# A nanobody against a streptococcal replication initiator

The starting design is a nanobody that rests all three of its binding loops (CDRs) on a Streptococcus target, the replication initiator A N-terminal domain-containing protein.

Target sequence: MTYIFEDNCYYIPKILFQDAYYQDLSIDAIVVYTILKDKQKEVTSKGWIDSEGNIYLAYRLSEMQKMFGVGKKKMINILRMLEEHNLIEREREGVFYGYSLPYRMYINEI

Starting design: DVQLQASGGGSVQAGGSLRLSCVASQNLDSKWMLGWYRQVPGSQRERVALISSRGTYYAGSVEGRFTISRDNAKNSIYLQMNNLKPEDSAVYYCRANRIKSYWGQGTQVTVSS

All structures and binding effects here come from computation rather than experiment. Numbering is sequential along each chain and follows no antibody scheme.

The binder's CDR2 gathers around target Tyr21, CDR1 reaches target Asn86 and Glu89, and CDR3 runs along the target's tail, from Tyr106 to Ile110. Binder framework residue Arg47 pairs with target Asp19. Each mutant is made by editing the best design so far and is compared with it.

## CDR1 and CDR3 near the target's tail

Problem: Binder Trp32 has no stable target contact, while Asn97 hydrogen-bonds to the backbone of target Glu109. What do Trp32→Tyr and Asn97→Asp do?

Solution: They are predicted to impair binding and are dropped. Tyr32 also lacks a partner, and Asp97 only grazes Glu109. Aspartate cannot donate asparagine's hydrogen bond, and its charge probably suits this acidic tail poorly.

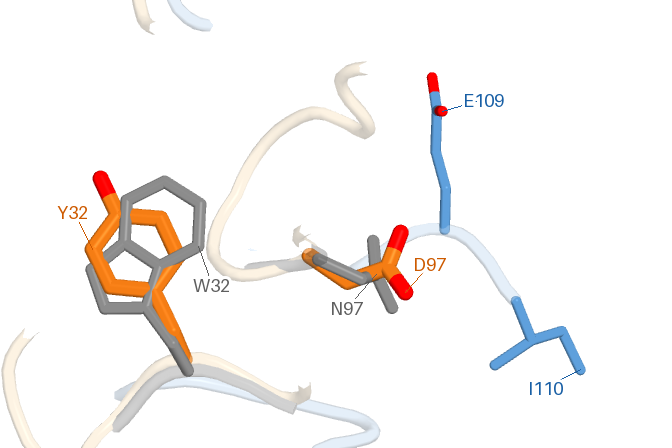
Asn97→Asp and Trp32→Tyr with target Glu109 and Ile110, showing old side chains in gray, new ones in orange and target residues in blue. Each close-up shows one of several predicted models, with close polar atoms joined by dashes; the text counts only contacts that most of the models share.

Problem: Binder Met33 lies against target Tyr21 and Asn86, and Arg98 forms a salt bridge with target Glu89. How do Met33→Ser and Arg98→Gln fare?

Solution: This mutant is a far poorer predicted binder and is set aside. It has no reliable placement on the target. Losing a nonpolar contact and a charge pair together may be the cause.

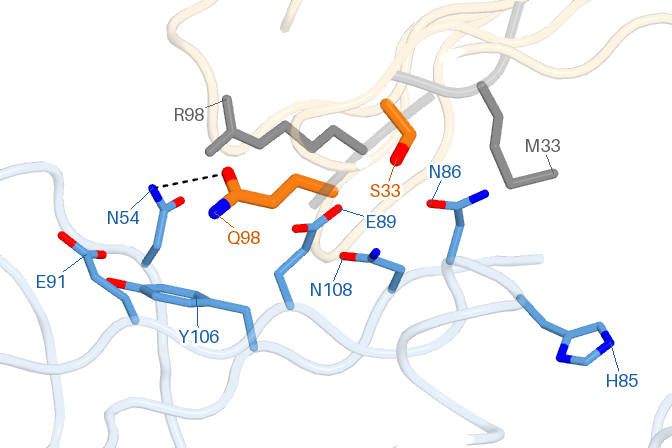
Arg98→Gln and Met33→Ser with target Asn86, Glu89 and Tyr106.

Problem: Binder Lys31 pairs with target Glu89 and bonds through its backbone to target Asn86, while Ser101 hydrogen-bonds to target Glu109. What follows from Lys31→Pro and Ser101→Ala?

Solution: The edits are predicted to be tolerated without benefit, so they are not kept. Pro31 retains only the Asn86 bond, and Ala101 scarcely reaches Glu109. Binder Arg98 may compensate by settling against Glu89 and bonding backbone to backbone with Glu109.

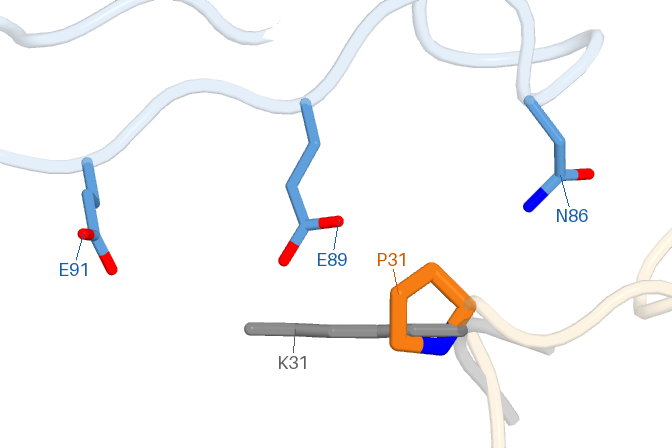
Lys31→Pro with target Asn86, Glu89 and Glu91.

Problem: Binder Asn97 and Ser101 both hydrogen-bond to target Glu109. What happens with Asn97→Pro and Ser101→Gly?

Solution: The modelled interaction gets weaker, and the starting design stays. Pro97 meets target Asn108 and the Glu109 backbone, but Gly101 lets go. The binder shifts, losing the salt bridge to target Asp19, and its Lys31 swaps target Glu89 for Glu91. Proline restricts a backbone and glycine loosens it, so CDR3 may be reshaped.

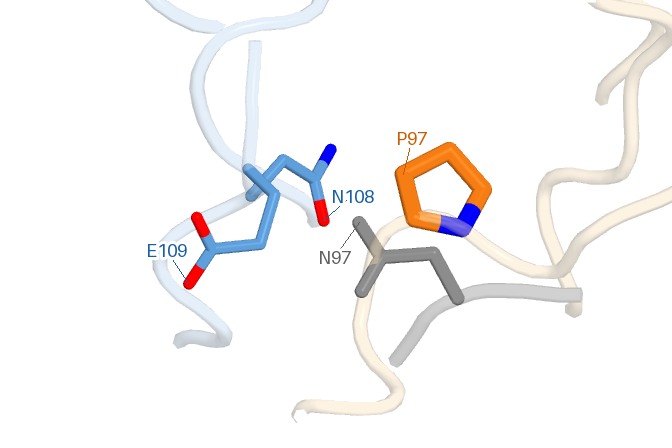
Asn97→Pro with target Asn108 and Glu109, the old binder overlaid on the new pose.

Problem: Binder Met33 touches target Tyr21 and Asn86, and Ile99 rests on target Asn54 and Tyr106. What is the effect of Met33→Phe and Ile99→Leu?

Solution: The mutant is predicted to bind worse and is dropped. Phe33 touches only Asn86. Leu99 keeps Tyr106 but trades Asn54 for target Glu89 and Glu91, and binder Ser101 loses its backbone bond. Both positions remain hydrophobic, which suggests that shape matters.

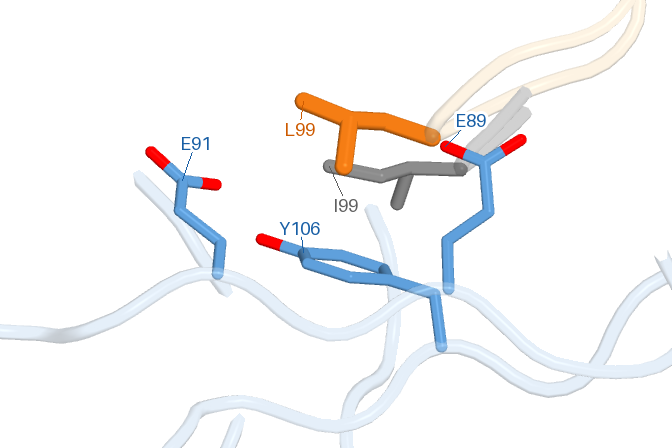
Ile99→Leu with target Glu89, Glu91 and Tyr106, the old binder overlaid on the new pose.

Problem: Binder Arg98 pairs with target Glu89, beside Ile99 on target Asn54 and Tyr106. What about Arg98→Lys and Ile99→Tyr?

Solution: Predicted binding is about the same, so the starting design remains. Lys98 keeps the salt bridge and Tyr99 the packing, and both add backbone bonds to the target's tail. These and new CDR2 hydrogen bonds bring no net gain, which the contacts do not explain.

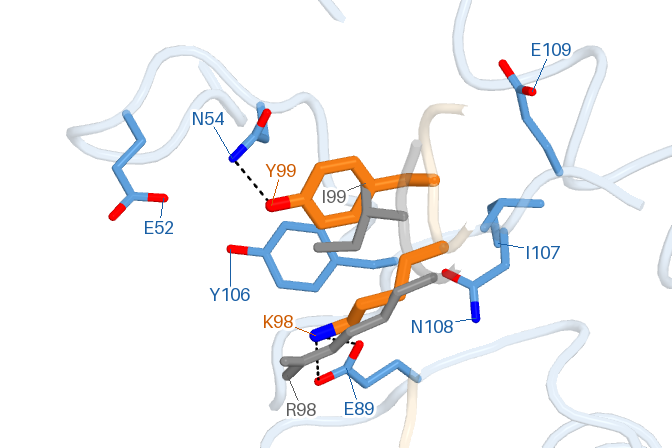
Ile99→Tyr and Arg98→Lys with target Asn54, Glu89, Tyr106 and Asn108.

## CDR2 around target Tyr21

Problem: Binder Tyr57 leans on target Tyr21, while Trp32 has no lasting partner. What do Trp32→Tyr and Tyr57→Phe change?

Solution: The pair is predicted to be neutral and is not kept. Phe57 touches target Ala20 and Tyr21, so the hydroxyl seems dispensable. Tyr32 again makes no stable contact, and its tolerance here points to Asp97 as the first mutant's likelier problem.

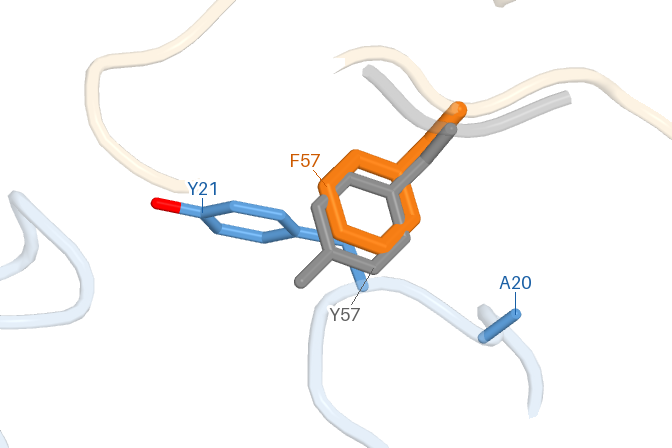
Tyr57→Phe with target Ala20 and Tyr21.

Problem: Binder Ser52 and Tyr57 both sit against target Tyr21. How do Ser52→Ala and Tyr57→Asn fare?

Solution: They are predicted to improve binding, making this the best design so far. Both new residues still touch Tyr21. Binder Ser53 gains backbone and side-chain hydrogen bonds to target Asn86, although binder Lys31 loses its salt bridge. Smaller side chains may let CDR2 settle closer, but neither edit can take sole credit.

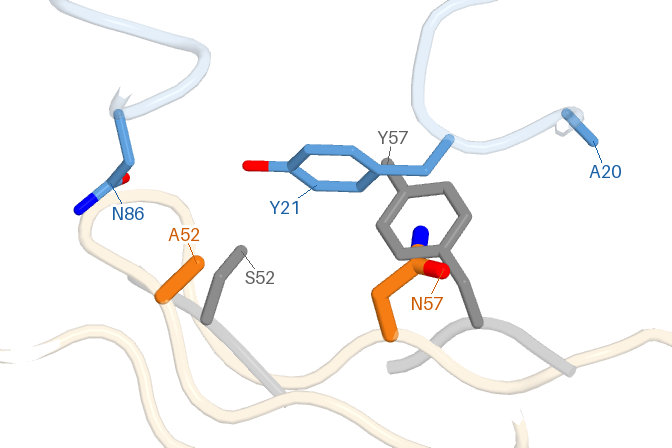
Tyr57→Asn and Ser52→Ala with target Ala20, Tyr21 and Asn86.

Problem: Binder Asn57 now touches target Tyr21, and Arg98 both lies against and pairs with target Glu89. What follows from Asn57→Asp and Arg98→Gln?

Solution: The result is a poorer predicted binder, which is discarded. Asp57 puts a negative charge near target Asp19, and Gln98 replaces the salt bridge with a hydrogen bond. Both edits make the binder more negative, probably a drawback against this acidic surface.

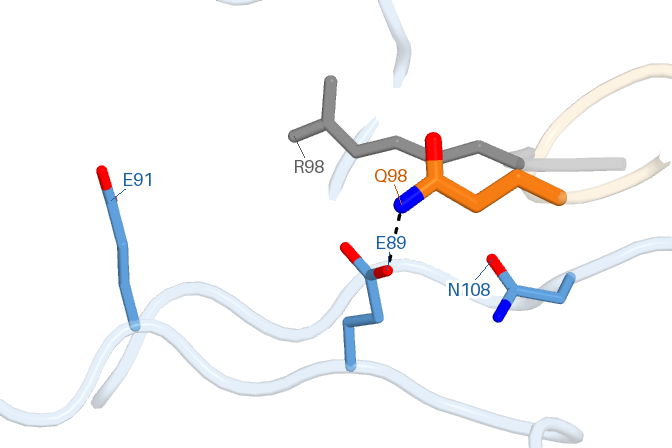
Arg98→Gln with target Glu89, Glu91 and Asn108.

## The Glu84–Asn86 patch and the target's tail

Problem: Binder Ser53 hydrogen-bonds to target Asn86, and Ile99 contacts target Asn54, Tyr106 and Asn108. What do Ser53→Gly and Ile99→Val do?

Solution: The modelled interaction gets much weaker, and neither edit is kept. Val99 preserves the old contacts, whereas Gly53 disengages. The lost Asn86 bonds are the likelier cause, though valine's smaller size could contribute.

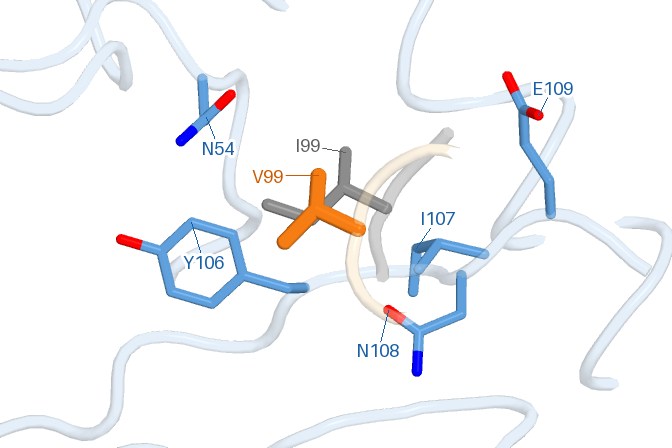
Ile99→Val with target Asn54, Tyr106 and Asn108.

Problem: Binder Arg54 lies across target Tyr21, Glu84 and His85 and pairs with target Asp24, while Arg98 pairs with target Glu89. What happens with Arg54→Asn and Arg98→Asn?

Solution: The edits are predicted to be severely damaging and are dropped. No dependable pose emerges. Short, neutral asparagine presumably replaces neither the reach nor the charge of arginine, but the two losses cannot be separated.

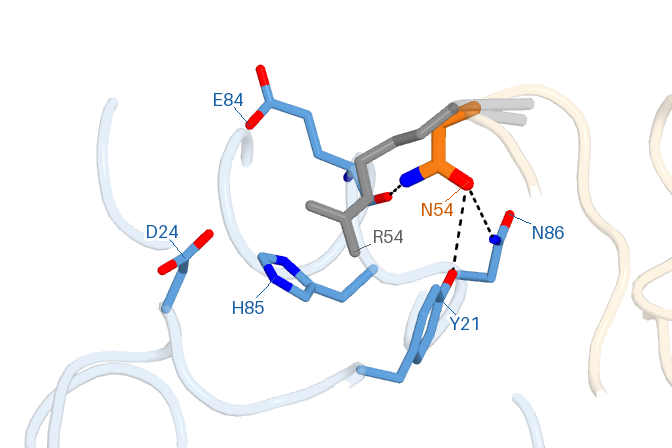
Arg54→Asn with target Tyr21, Asp24, Glu84 and His85.

Problem: Binder Arg95 and Asn97 hydrogen-bond to the backbones of target Ile110 and Glu109, respectively. What is the effect of Arg95→Ser and Asn97→Lys?

Solution: This mutant is predicted to bind worse and is not kept. Ser95 loses contact, while Lys97 bonds to and rests on Ile110. Lysine seems to take over arginine's job while leaving asparagine's undone.

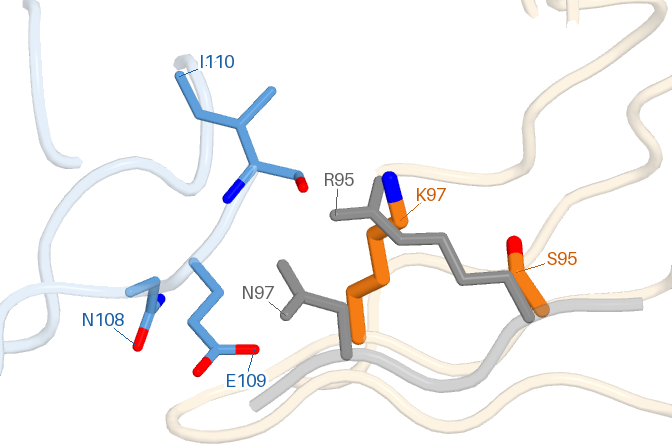
Asn97→Lys and Arg95→Ser with target Asn108, Glu109 and Ile110.

Problem: Binder Met33 touches target Tyr21 and Asn86, and Arg54 spans target Tyr21, Asp24, Glu84 and His85. What about Met33→Asn and Arg54→Trp?

Solution: They are predicted to impair binding greatly and are discarded. The binder cannot be placed with confidence. Plausibly, asparagine packs less well than methionine, and rigid, uncharged tryptophan cannot stand in for arginine at Asp24.

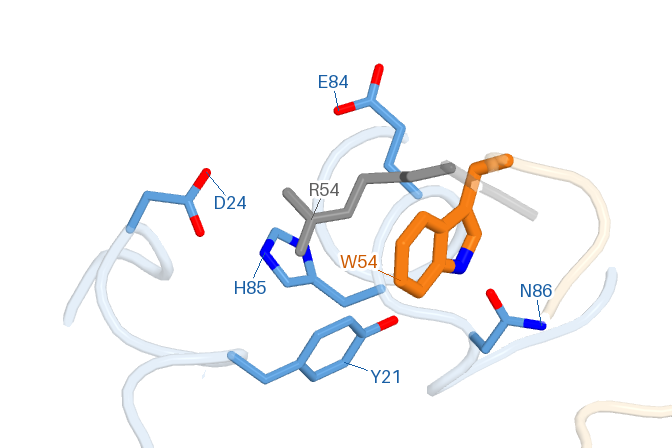
Arg54→Trp with target Tyr21, Asp24 and His85, the mutant overlaid on the earlier pose.

Problem: Binder Ser53 bonds to target Asn86, and Arg95 to the backbone of target Ile110. How do Ser53→Glu and Arg95→Phe fare?

Solution: A far poorer predicted binder results, and the edits are dropped. Its pose is uncertain. Glutamate may be repelled by target Glu83 and Glu84, and phenylalanine's side chain cannot hydrogen-bond as arginine's does.

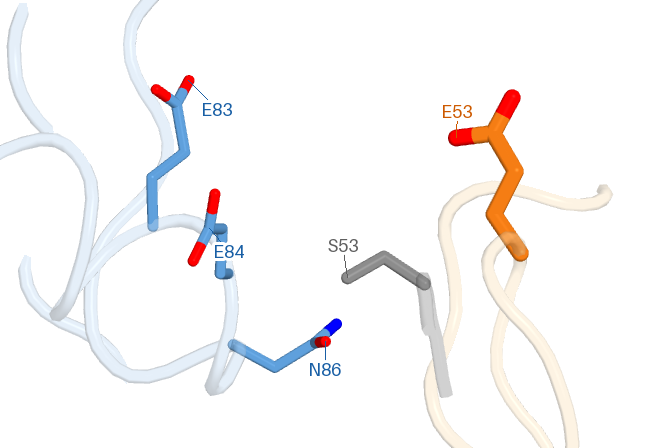
Ser53→Glu with target Glu83, Glu84 and Asn86, the mutant overlaid on the earlier pose.

## CDR3 at target Glu89

Problem: Binder Leu50 in CDR2 rests on target Tyr21, and Arg98 pairs with target Glu89. What follows from Leu50→Tyr and Arg98→Lys?

Solution: The mutant is predicted to bind far worse and is set aside. Tyr50 keeps Tyr21 and adds a hydrogen bond to target Asp19, while Lys98 keeps the salt bridge, so the contacts offer little explanation. Since Lys98 is tolerated in an earlier pair, crowding by Tyr50 is a reasonable suspicion.

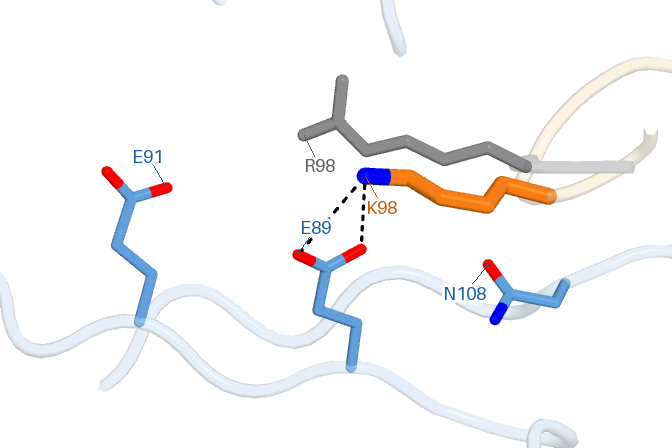
Arg98→Lys with target Glu89, Glu91 and Asn108.

Problem: Binder Arg98 engages target Glu89, and Ile99 meets target Asn54, Tyr106 and Asn108. What do Arg98→Gly and Ile99→Val do?

Solution: They are predicted to be highly damaging and are not kept. Val99 holds its contacts, but Gly98 only brushes the target. In CDR2, Ser53 loses target Asn86 and Arg54 its packing against target His85. A more flexible CDR3 may unsettle the whole interface, though valine, now in two much poorer mutants, is also suspect.

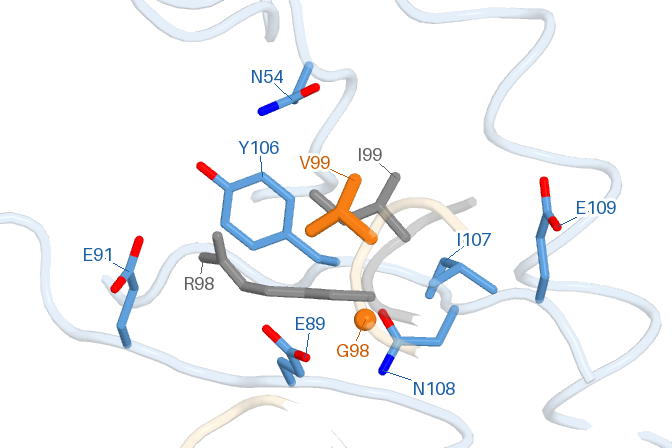
Ile99→Val and Arg98→Gly with target Asn54, Glu89 and Tyr106.

Problem: Binder Thr56 in CDR2 has no stable target contact, while Arg98 lies along target Glu89 in a salt bridge. What happens with Thr56→Leu and Arg98→Tyr?

Solution: The modelled interaction gets stronger, and this becomes the best design so far. Tyr98 rests on Glu89 without a charge pair, Leu56 has no lasting partner, and binder Ser53 gains contact with target Glu84. A broad ring may make up for the salt bridge, or Leu56 may help indirectly through loop shape.

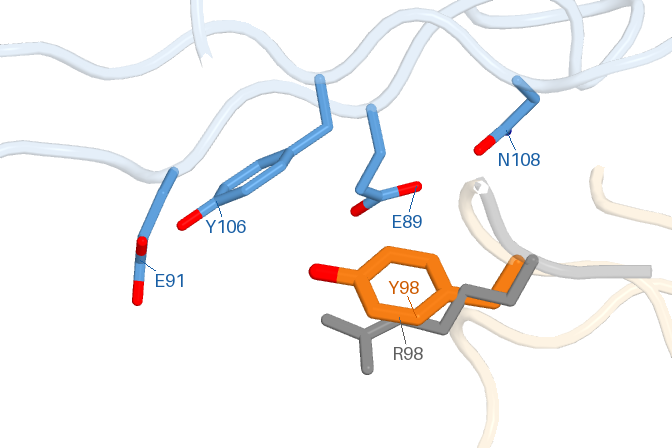
Arg98→Tyr with target Glu89, Glu91, Tyr106 and Asn108.

Problem: Binder Asn57 touches target Tyr21, and Tyr98 touches target Glu89. What is the effect of restoring the original residues with Asn57→Tyr and Tyr98→Arg?

Solution: The reversal is predicted to impair binding and is dropped. Tyr57 covers target Ala20 and Tyr21, and Arg98 regains its salt bridge. More binder residues meet Tyr21, but binder Arg47 leaves it and Ser53 leaves target Glu84. The contacts give no clear reason, yet Asn57, Tyr98 or both appear to contribute.

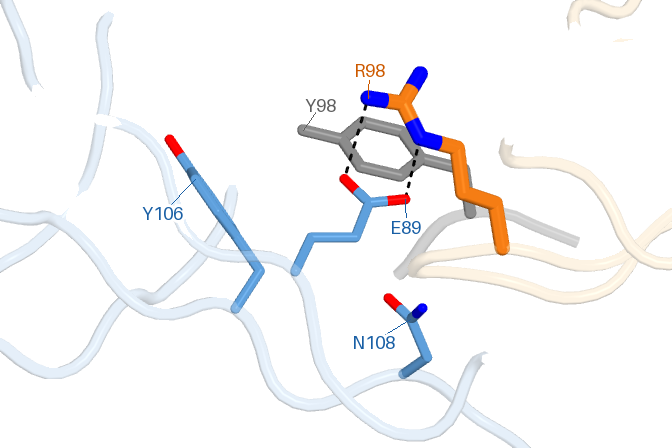
Tyr98→Arg with target Glu89, Tyr106 and Asn108.

## The whole interface

The best design overall carries Ser52→Ala, Thr56→Leu, Tyr57→Asn and Arg98→Tyr. It is predicted to bind far better than the start, with a confidently modelled interface.

Final design: DVQLQASGGGSVQAGGSLRLSCVASQNLDSKWMLGWYRQVPGSQRERVALIASRGLNYAGSVEGRFTISRDNAKNSIYLQMNNLKPEDSAVYYCRANYIKSYWGQGTQVTVSS

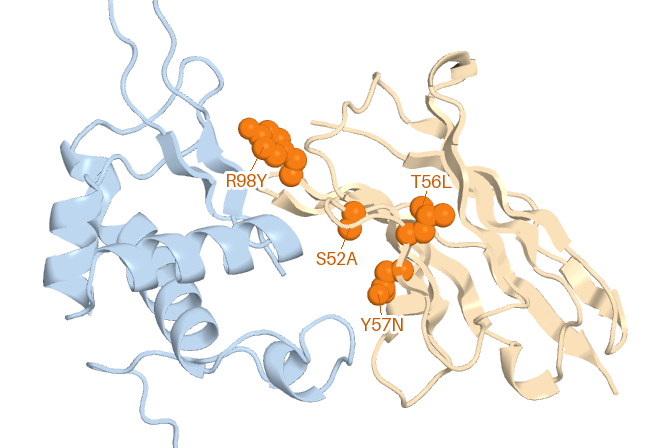
The final complex, with the target pale blue, the binder pale orange and side chains that differ from the start as orange spheres.

Because the edits come in pairs, preferences at single positions are inferences. In CDR2, the predictions favor a small hydrogen-bonding Ser53 at target Asn86 and a long, positive Arg54 reaching target Asp24, Glu84 and His85. Around target Tyr21 they favor the modest bulk of binder Leu50, Ala52 and Asn57, flanked by Arg47 at target Asp19 and flexible, nonpolar Met33 at Asn86.

In CDR3, they favor the hydrogen-bond donors Arg95 and Asn97 along the backbone of the target's tail, hydrophobic Ile99 on target Asn54 and Tyr106, and a large side chain at 98, not necessarily charged, against target Glu89. They disfavor negative charge at binder positions 53, 57 and 97, glycine in place of contacting loop residues, and extra bulk at position 50.